# Nanobody mutations against an IrrE N-terminal-like domain

The target is an IrrE N-terminal-like domain-containing protein from Eubacteriales.

Target sequence: MNIPEIVRIGGVKYEVRYEEGLNNGTSLAYGHIDYDKTMIRLAPGLQSKQGECKTLLHEILHGVSKHFDLEIENDENTIDALARGLYMVIVDNPEMFGVVPQL

Starting nanobody, numbered sequentially along the chain: QVQLVESGGGLVQAGGSLRLSCTASGRITDLWAFAWFRQAPGKEREFLATVTWGNGKTYYMDSVKGRFTISRDKGKNTVYLQMDSLKPEDTAVYYCTAPSEDSPYKDYWGQGTQVTVSS

The two are predicted to dock like this:
Amino acid sequence: MNIPEIVRIGGVKYEVRYEEGLNNGTSLAYGHIDYDKTMIRLAPGLQSKQGECKTLLHEILHGVSKHFDLEIENDENTIDALARGLYMVIVDNPEMFGVVPQL
Amino acid sequence: QVQLVESGGGLVQAGGSLRLSCTASGRITDLWAFAWFRQAPGKEREFLATVTWGNGKTYYMDSVKGRFTISRDKGKNTVYLQMDSLKPEDTAVYYCTAPSEDSPYKDYWGQGTQVTVSS
Repeated sequence: MNIPEIVRIGGVKYEVRYEEGLNNGTSLAYGHIDYDKTMIRLAPGLQSKQGECKTLLHEILHGVSKHFDLEIENDENTIDALARGLYMVIVDNPEMFGVVPQL
Repeated sequence: QVQLVESGGGLVQAGGSLRLSCTASGRITDLWAFAWFRQAPGKEREFLATVTWGNGKTYYMDSVKGRFTISRDKGKNTVYLQMDSLKPEDTAVYYCTAPSEDSPYKDYWGQGTQVTVSS
């Protein structure tokens, strides 16, 4: 799974950018979705590529949850568990998601 | 299953220097970066700096930039925080942290080392 430059959520284009020193003050932040600027920020150099992909899915699920006004948008533990679970389903079932196997 | 142990804290006069160490053990091959935080009495934890384990790239918060230097020694599985020009406001428990791939929001944390800067 690759990190795209743009992700579309509910018809909205979110720009994906790396940002140095991303944090929430009391802990490291690995990702952040900015609804006002339509931007997803990822922290460079803190995770493996797989970790960054899981983080991107985490932020996407925030975006999906906000689109439908779901309460889980405020529940980081639930969002992250779903993102990590979905990552496993996507990588284990690539044809289901329109991903063509590479040789 | 990574353990982080901080050391090197102590009492120092204002204007002095200290070097903190953070030694990693266990499944250290899963570590991608380290960070230092501190927490003064009655305050929330404060992010200070990061270092990328592989290439040694660093980032500093403005509050410590120019006074503190983060570095790593891969041969010793150790991260350092060199603290210069210390002020009484730097008095805190200093924590070393590292990202966890398997447990989001459950980064590895050391137990902390006390730094006390007297005026």

All structures and outcomes here are model predictions, untested by experiment.

## Trial 1: P99E

With the starting nanobody as the baseline, what happens when Pro99 in CDR3 becomes glutamate?

Result: Predicted affinity is far lower. Pro99 rests against target loop residues Tyr30 and Leu46, whereas the variant has no reliable binding pose. A negative charge probably suits these largely nonpolar neighbors poorly.

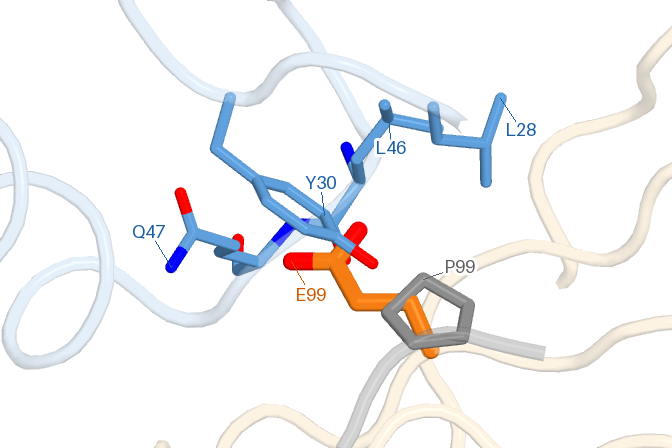
P99E is overlaid on the baseline pose near target Leu28, Tyr30, Leu46 and Gln47, with the old side chain gray, the new one orange and target residues blue. In every panel, a dashed line is a polar contact in that particular model; the text follows the consensus of the predictions, so the two can differ.

## Trial 2: S100T

How does adding a methyl group to Ser100 in CDR3 affect the design?

Result: The mutation is computed to be unfavorable. Ser100 has no consistent target contact, yet the variant cannot be placed confidently. The contacts offer no explanation, though branching might disturb the loop's shape.

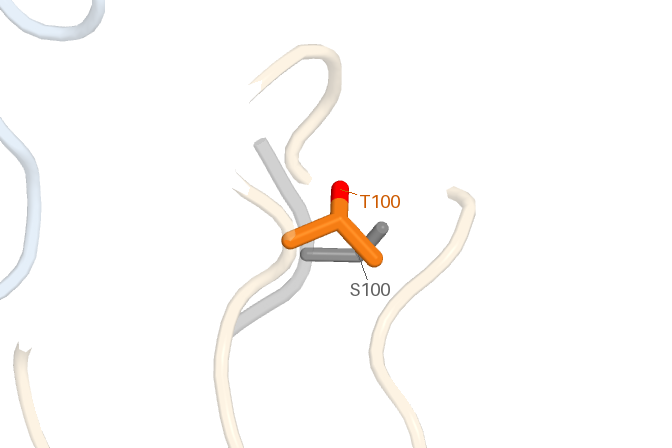
S100T is shown, with no target residue near enough to draw.

## Trial 3: K57R/S103Y

What follows from arginine at 57 in CDR2 and tyrosine at 103 in CDR3?

Result: The pair is expected to enhance affinity and becomes the baseline. Arg57 keeps lysine's salt bridge to target Glu20 and adds a hydrogen bond to the target Pro44 backbone, plausibly through its broader guanidinium group. Neither serine nor tyrosine at 103 makes a steady contact in these poses.

Meanwhile, binder Pro99 gains target Leu28, and binder Tyr105 exchanges contacts with target His58 and Asp80 for packing on Arg84. Neither mutation can be credited alone.

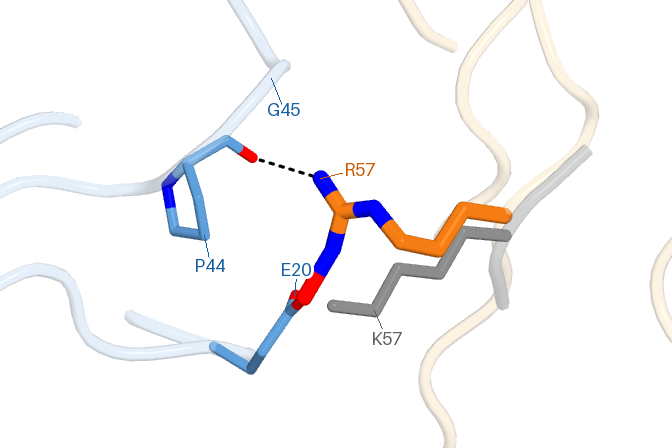
K57R is shown with target Glu20, Pro44 and Gly45.

## Trial 4: T52L/T97I/E101H

How does the design fare with leucine at 52 in CDR2, plus isoleucine at 97 and histidine at 101 in CDR3?

Result: The calculation strongly disfavors this set and finds no dependable pose. In the baseline, Thr52 lies against target Gly45, Thr97 grazes target Leu28, and Glu101 packs on target Gln47 and hydrogen-bonds to Ser48. Crowding or lost hydrogen bonds could be responsible.

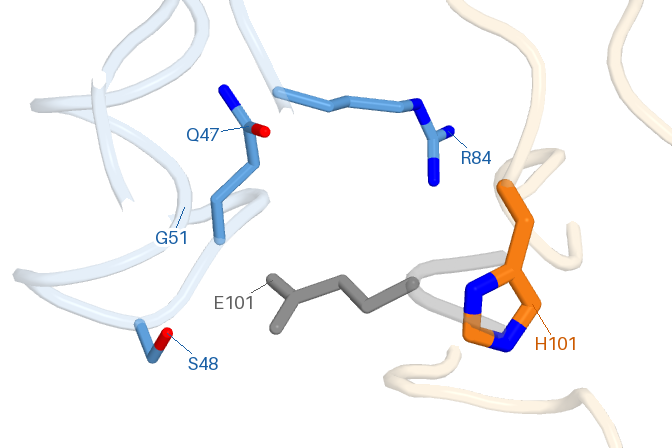
E101H is shown with target Gln47, Ser48, Gly51 and Arg84.

## Trial 5: A33S/Y59H/Y105D

What is the effect of one more polar residue in each CDR?

Result: The variant is expected to be a much weaker binder, and its pose is uncertain. Baseline Ala33 touches target Leu46, Tyr59 covers target Glu20 and Gly21, and Tyr105 leans on target Arg84. Aspartate could in principle pair with that arginine, but any benefit may be outweighed by lost nonpolar surface.

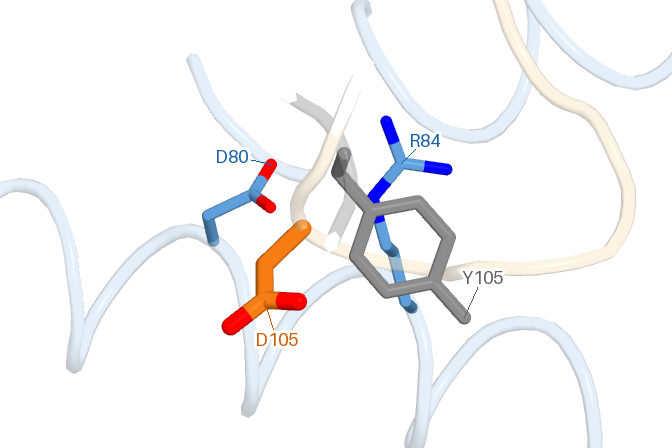
Y105D is shown with target Asp80 and Arg84.

## Trial 6: A35L

What does leucine do in place of Ala35 in CDR1?

Result: It is computed to be highly unfavorable. Ala35 already meets target Leu28, and with leucine no convincing pose emerges. The space probably fits a methyl group and little more.

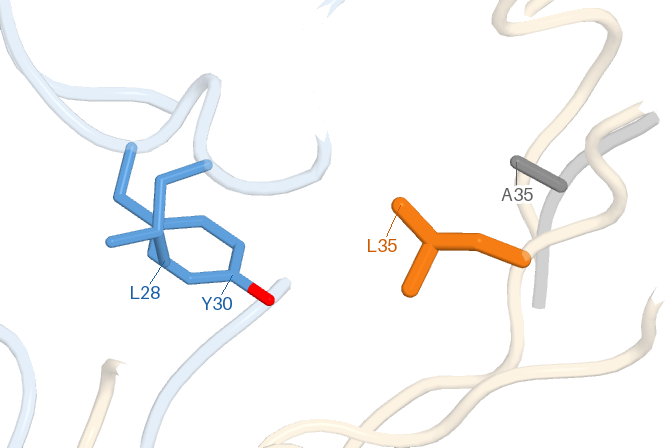
A35L is shown with target Leu28 and Tyr30.

## Trial 7: K106R

Does exchanging Lys106 in CDR3 for arginine matter?

Result: Predicted affinity is essentially unchanged, and the baseline stays. Lys106 hydrogen-bonds to target Asn77, while arginine finds no lasting partner. That bond therefore seems to contribute little.

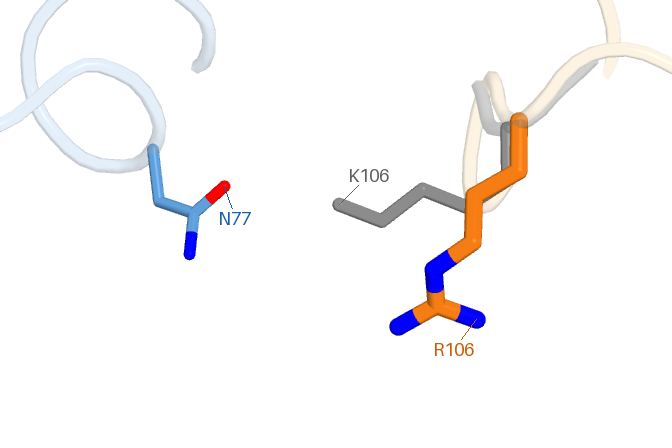
K106R is shown with target Asn77.

## Trial 8: A33G/A35S/Y59H

How do glycine at 33 and serine at 35 in CDR1 combine with histidine at 59 in CDR2?

Result: The combination is expected to reduce affinity sharply, and its placement is unresolved. It removes the methyl group facing target Leu46, puts a hydroxyl beside target Leu28 and shrinks the ring over target Glu20 and Gly21. Each could weaken packing. Y59H also appears in trial 5, but neither trial isolates it.

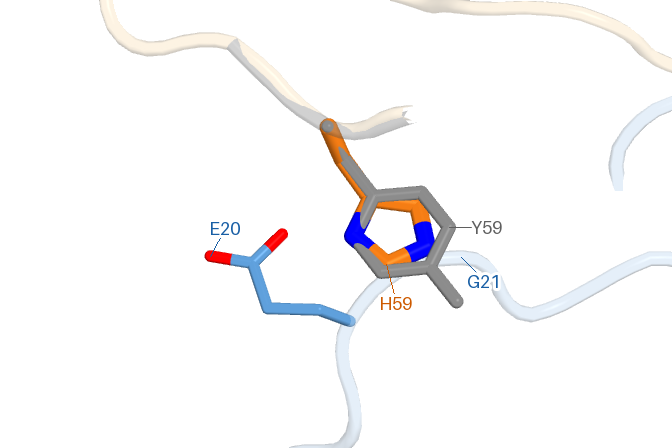
Y59H is overlaid on the baseline pose beside target Glu20 and Gly21.

## Trial 9: W32K

What happens when lysine replaces Trp32 in CDR1?

Result: The calculation favors the mutation, which joins the baseline. Trp32 packs on target Gln47 and Ser48; lysine keeps both and also reaches target Leu46. Its flexible chain may follow this partly polar loop better than a rigid indole does.

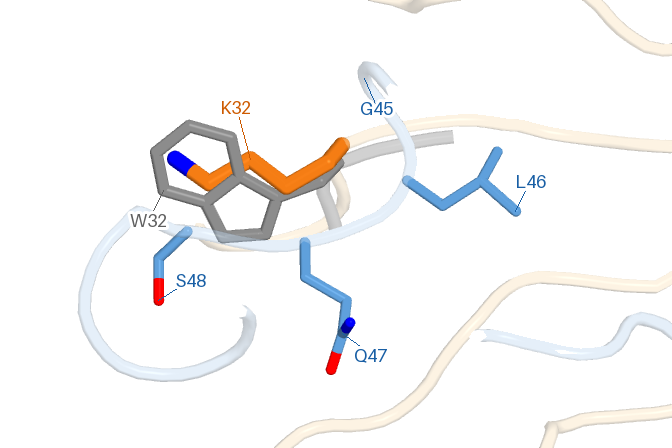
W32K is shown with target Gly45, Leu46, Gln47 and Ser48.

## Trial 10: R57N/P99M/Y105E

What comes of asparagine at 57 in CDR2, with methionine at 99 and glutamate at 105 in CDR3?

Result: Predicted affinity is much lower. Asn57 loses the links to target Glu20 and Pro44, and Glu105 loses target Arg84 despite its complementary charge. Met99 keeps target Leu28 and Tyr30 but trades Leu46 for Ala29.

Binder Thr52 picks up target Leu46, while binder Lys32 leaves target Gln47 and Ser48, and binder Glu44 leaves target Thr26. The missing salt bridge is one plausible cost.

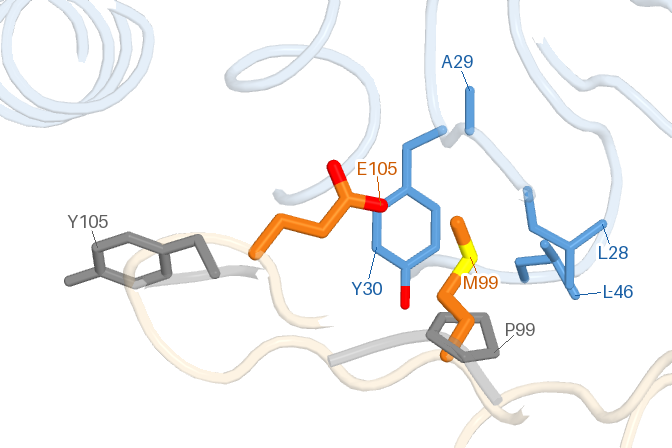
P99M and Y105E are shown with target Leu28, Ala29, Tyr30 and Leu46, the old binder overlaid on the new pose.

## Trial 11: Y59N/P99G

How does the design respond to asparagine at 59 in CDR2 and glycine at 99 in CDR3?

Result: A much weaker binder is expected, with no trustworthy pose. The aromatic cover over target Glu20 and Gly21 disappears, as does the proline ring against target Leu28, Tyr30 and Leu46. Glycine may also loosen CDR3.

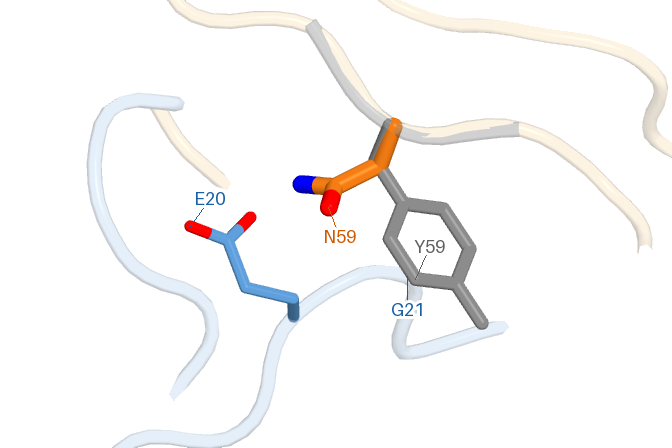
Y59N is overlaid on the baseline pose beside target Glu20 and Gly21.

## Trial 12: D107N

What changes when Asp107 in CDR3 becomes its neutral amide?

Result: The mutation is strongly disfavored by the calculation. Asp107 packs against and hydrogen-bonds to target Tyr30, whereas the variant has no well-defined pose. Since asparagine is similar in size, the carboxylate's charge or stronger hydrogen-bond acceptance probably matters here.

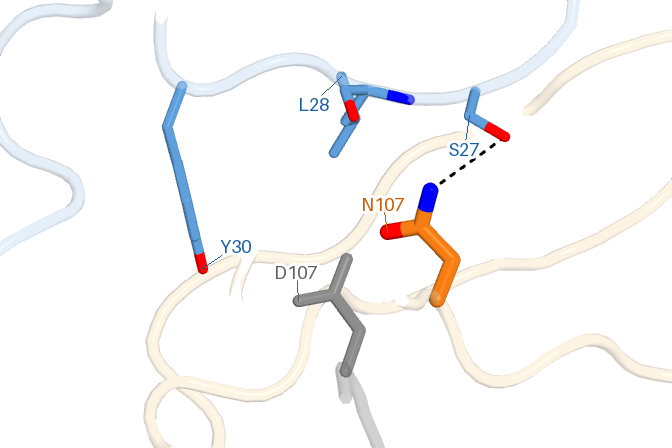
D107N is shown with target Ser27, Leu28 and Tyr30.

## Trial 13: R57G/P99L/Y105L

What is the effect of glycine at 57 in CDR2 with leucines at 99 and 105 in CDR3?

Result: The set is expected to reduce affinity greatly. Gly57 gives up target Glu20 and Pro44, Leu99 keeps target Leu28 and Tyr30 but loses Leu46, and Leu105 meets target Asp80 instead of Arg84.

Binder Thr52, Thr97 and Ser100 gain contacts with target Leu46, Leu28 and Tyr30, respectively. However, binder Lys32 loses target Gln47 and Ser48, and binder Phe37 loses target Leu28. Removing the salt bridge may again contribute.

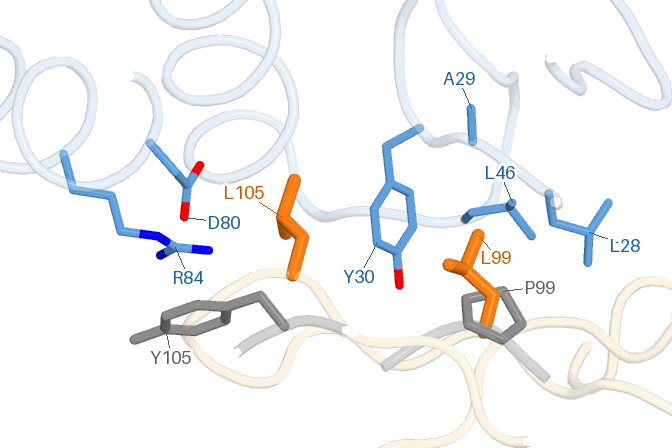
P99L and Y105L are shown with target Leu28, Ala29, Tyr30, Leu46, Asp80 and Arg84, the old binder overlaid on the new pose.

## Trial 14: P99L

How does leucine at 99 fare alone?

Result: Predicted affinity is lower, though less severely than in trial 13. The pose shifts, and Leu99 contacts target Leu28, Ala29 and Tyr30, leaving target Leu46 to binder Thr52. Binder Phe37 exchanges target Leu28 for Asn23 and Gly25, and binder Lys32 loses target Gln47 and Ser48.

These trades do not clearly explain the decline. The comparison does suggest that R57G, Y105L or both add to the penalty in trial 13.

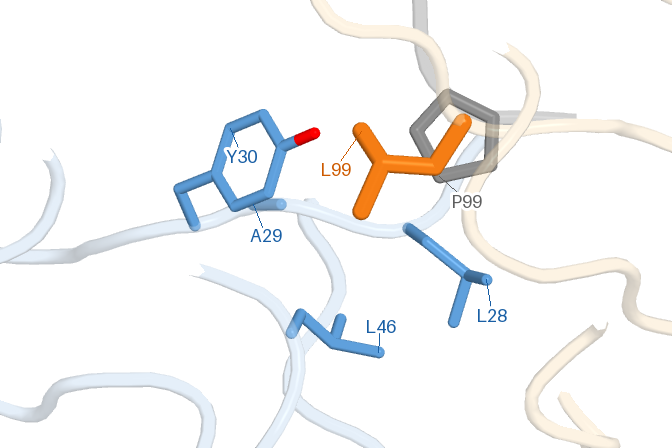
P99L is shown with target Leu28, Ala29, Tyr30 and Leu46, the old binder overlaid on the new pose.

## Trial 15: R57K/P99S/D107E

What follows from restoring Lys57 in CDR2, with serine at 99 and glutamate at 107 in CDR3?

Result: The set is computed to be very unfavorable, and the complex cannot be modelled confidently. Lysine pairs with target Glu20 in the starting design, so the other changes are likelier causes. Serine offers little packing to target Leu28, Tyr30 and Leu46, and glutamate may overreach aspartate's hydrogen bond to Tyr30.

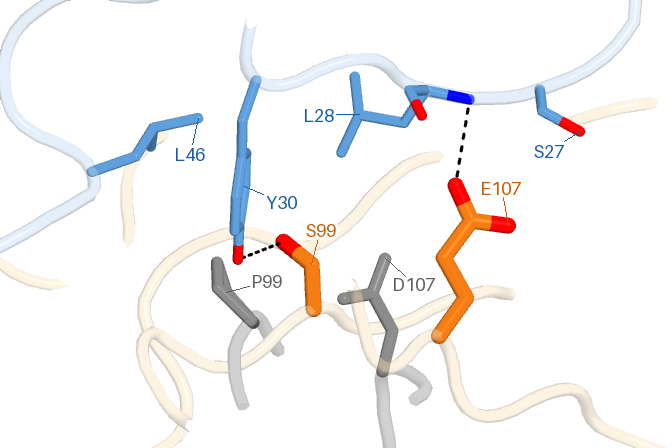
P99S and D107E are shown with target Ser27, Leu28, Tyr30 and Leu46.

## Trial 16: Y59W

What does a larger aromatic ring do at 59 in CDR2?

Result: It is expected to reduce affinity. Tryptophan covers target Glu20 and Gly21 just as tyrosine does, so the contacts leave the decline unexplained. The added bulk finds no new partner.

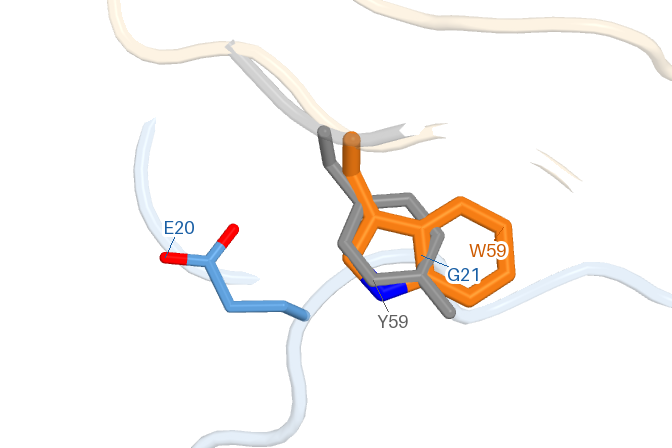
Y59W is shown with target Glu20 and Gly21.

## Trial 17: Y59F/P99I/Y105A

How does phenylalanine at 59 in CDR2 combine with isoleucine at 99 and alanine at 105 in CDR3?

Result: Predicted affinity is far higher, and this variant becomes the baseline. Phe59 keeps target Glu20 and Gly21 without a hydroxyl. Ile99 packs on target Leu28, Ala29 and Tyr30, and Ala105 meets Tyr30 instead of Arg84. The pose shifts: binder Phe37 gains target Asn23 and Gly25, binder Thr52 gains target Leu46 as binder Ala33 loses it, and binder Lys32 leaves target Gln47 and Ser48.

Trial 14 makes similar trades with the opposite outcome, so they cannot explain the gain alone. Isoleucine's shape, the room freed at 105 or the missing hydroxyl might each help, but none is isolated.

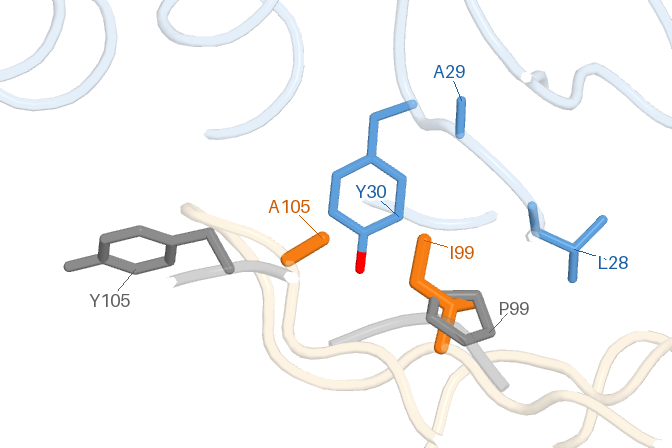
P99I and Y105A are shown with target Leu28, Ala29 and Tyr30, the old binder overlaid on the new pose.

## Trial 18: F34L

What happens when Phe34 in CDR1 becomes leucine?

Result: The calculation strongly disfavors it. Either residue only brushes target Leu28. Yet binder Asp102 loses packing on target Gln47 and a hydrogen bond to the Ser48 backbone, and binder Arg45 loses packing on target Thr26. New contacts from binder Ala33 to target Leu46 and binder Asp107 to target Ser27 evidently do not compensate. Phe34 may support the binding loops from within.

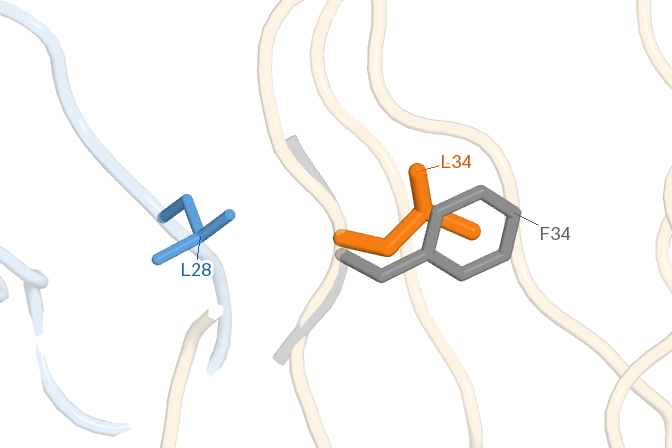
F34L is shown with target Leu28.

## The final design

The best design comes from trial 17 and carries W32K/K57R/Y59F/P99I/S103Y/Y105A. Its interface is modelled confidently, and its predicted affinity is far above the starting nanobody's.

Final sequence: QVQLVESGGGLVQAGGSLRLSCTASGRITDLKAFAWFRQAPGKEREFLATVTWGNGRTFYMDSVKGRFTISRDKGKNTVYLQMDSLKPEDTAVYYCTAISEDYPAKDYWGQGTQVTVSS

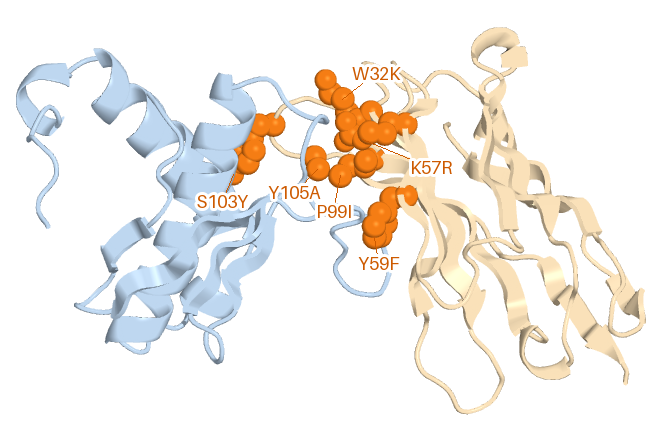
The final complex has the target in pale blue, the binder in pale orange and side chains differing from the start as orange spheres.

## What this target wants from a binder

The predictions favor largely nonpolar packing along the target loop from Asn23 to Tyr30. Binder framework residues Phe37, Arg45, Phe47 and Trp109 line its first part, while small Ala35 meets Leu28. Ile99 covers Leu28 through Tyr30 with Ala105 alongside, a pairing favored in combination with Phe59.

At target Glu20 and Gly21, they favor a six-membered aromatic ring at binder position 59 and a positive residue at 57, where arginine also reaches the Pro44 backbone. Target Leu46 is met by binder Lys32 and Thr52, and target Gln47 and Ser48 hydrogen-bond with binder Asp102. In the final pose, binder Tyr103 packs on target helix residues Lys54, Thr55, His58 and Arg84 and hydrogen-bonds to His58 and Asp80, a role suited to a ring with a polar tip.

The predictions favor keeping binder Phe34, Ser100 and Asp107, even though none is a main contact in the final pose. They argue against leucine at 35, tryptophan at 59, and glutamate or leucine at 99. Combinations that remove the positive charge at 57, or put small or polar residues at 59 or 99, are also disfavored.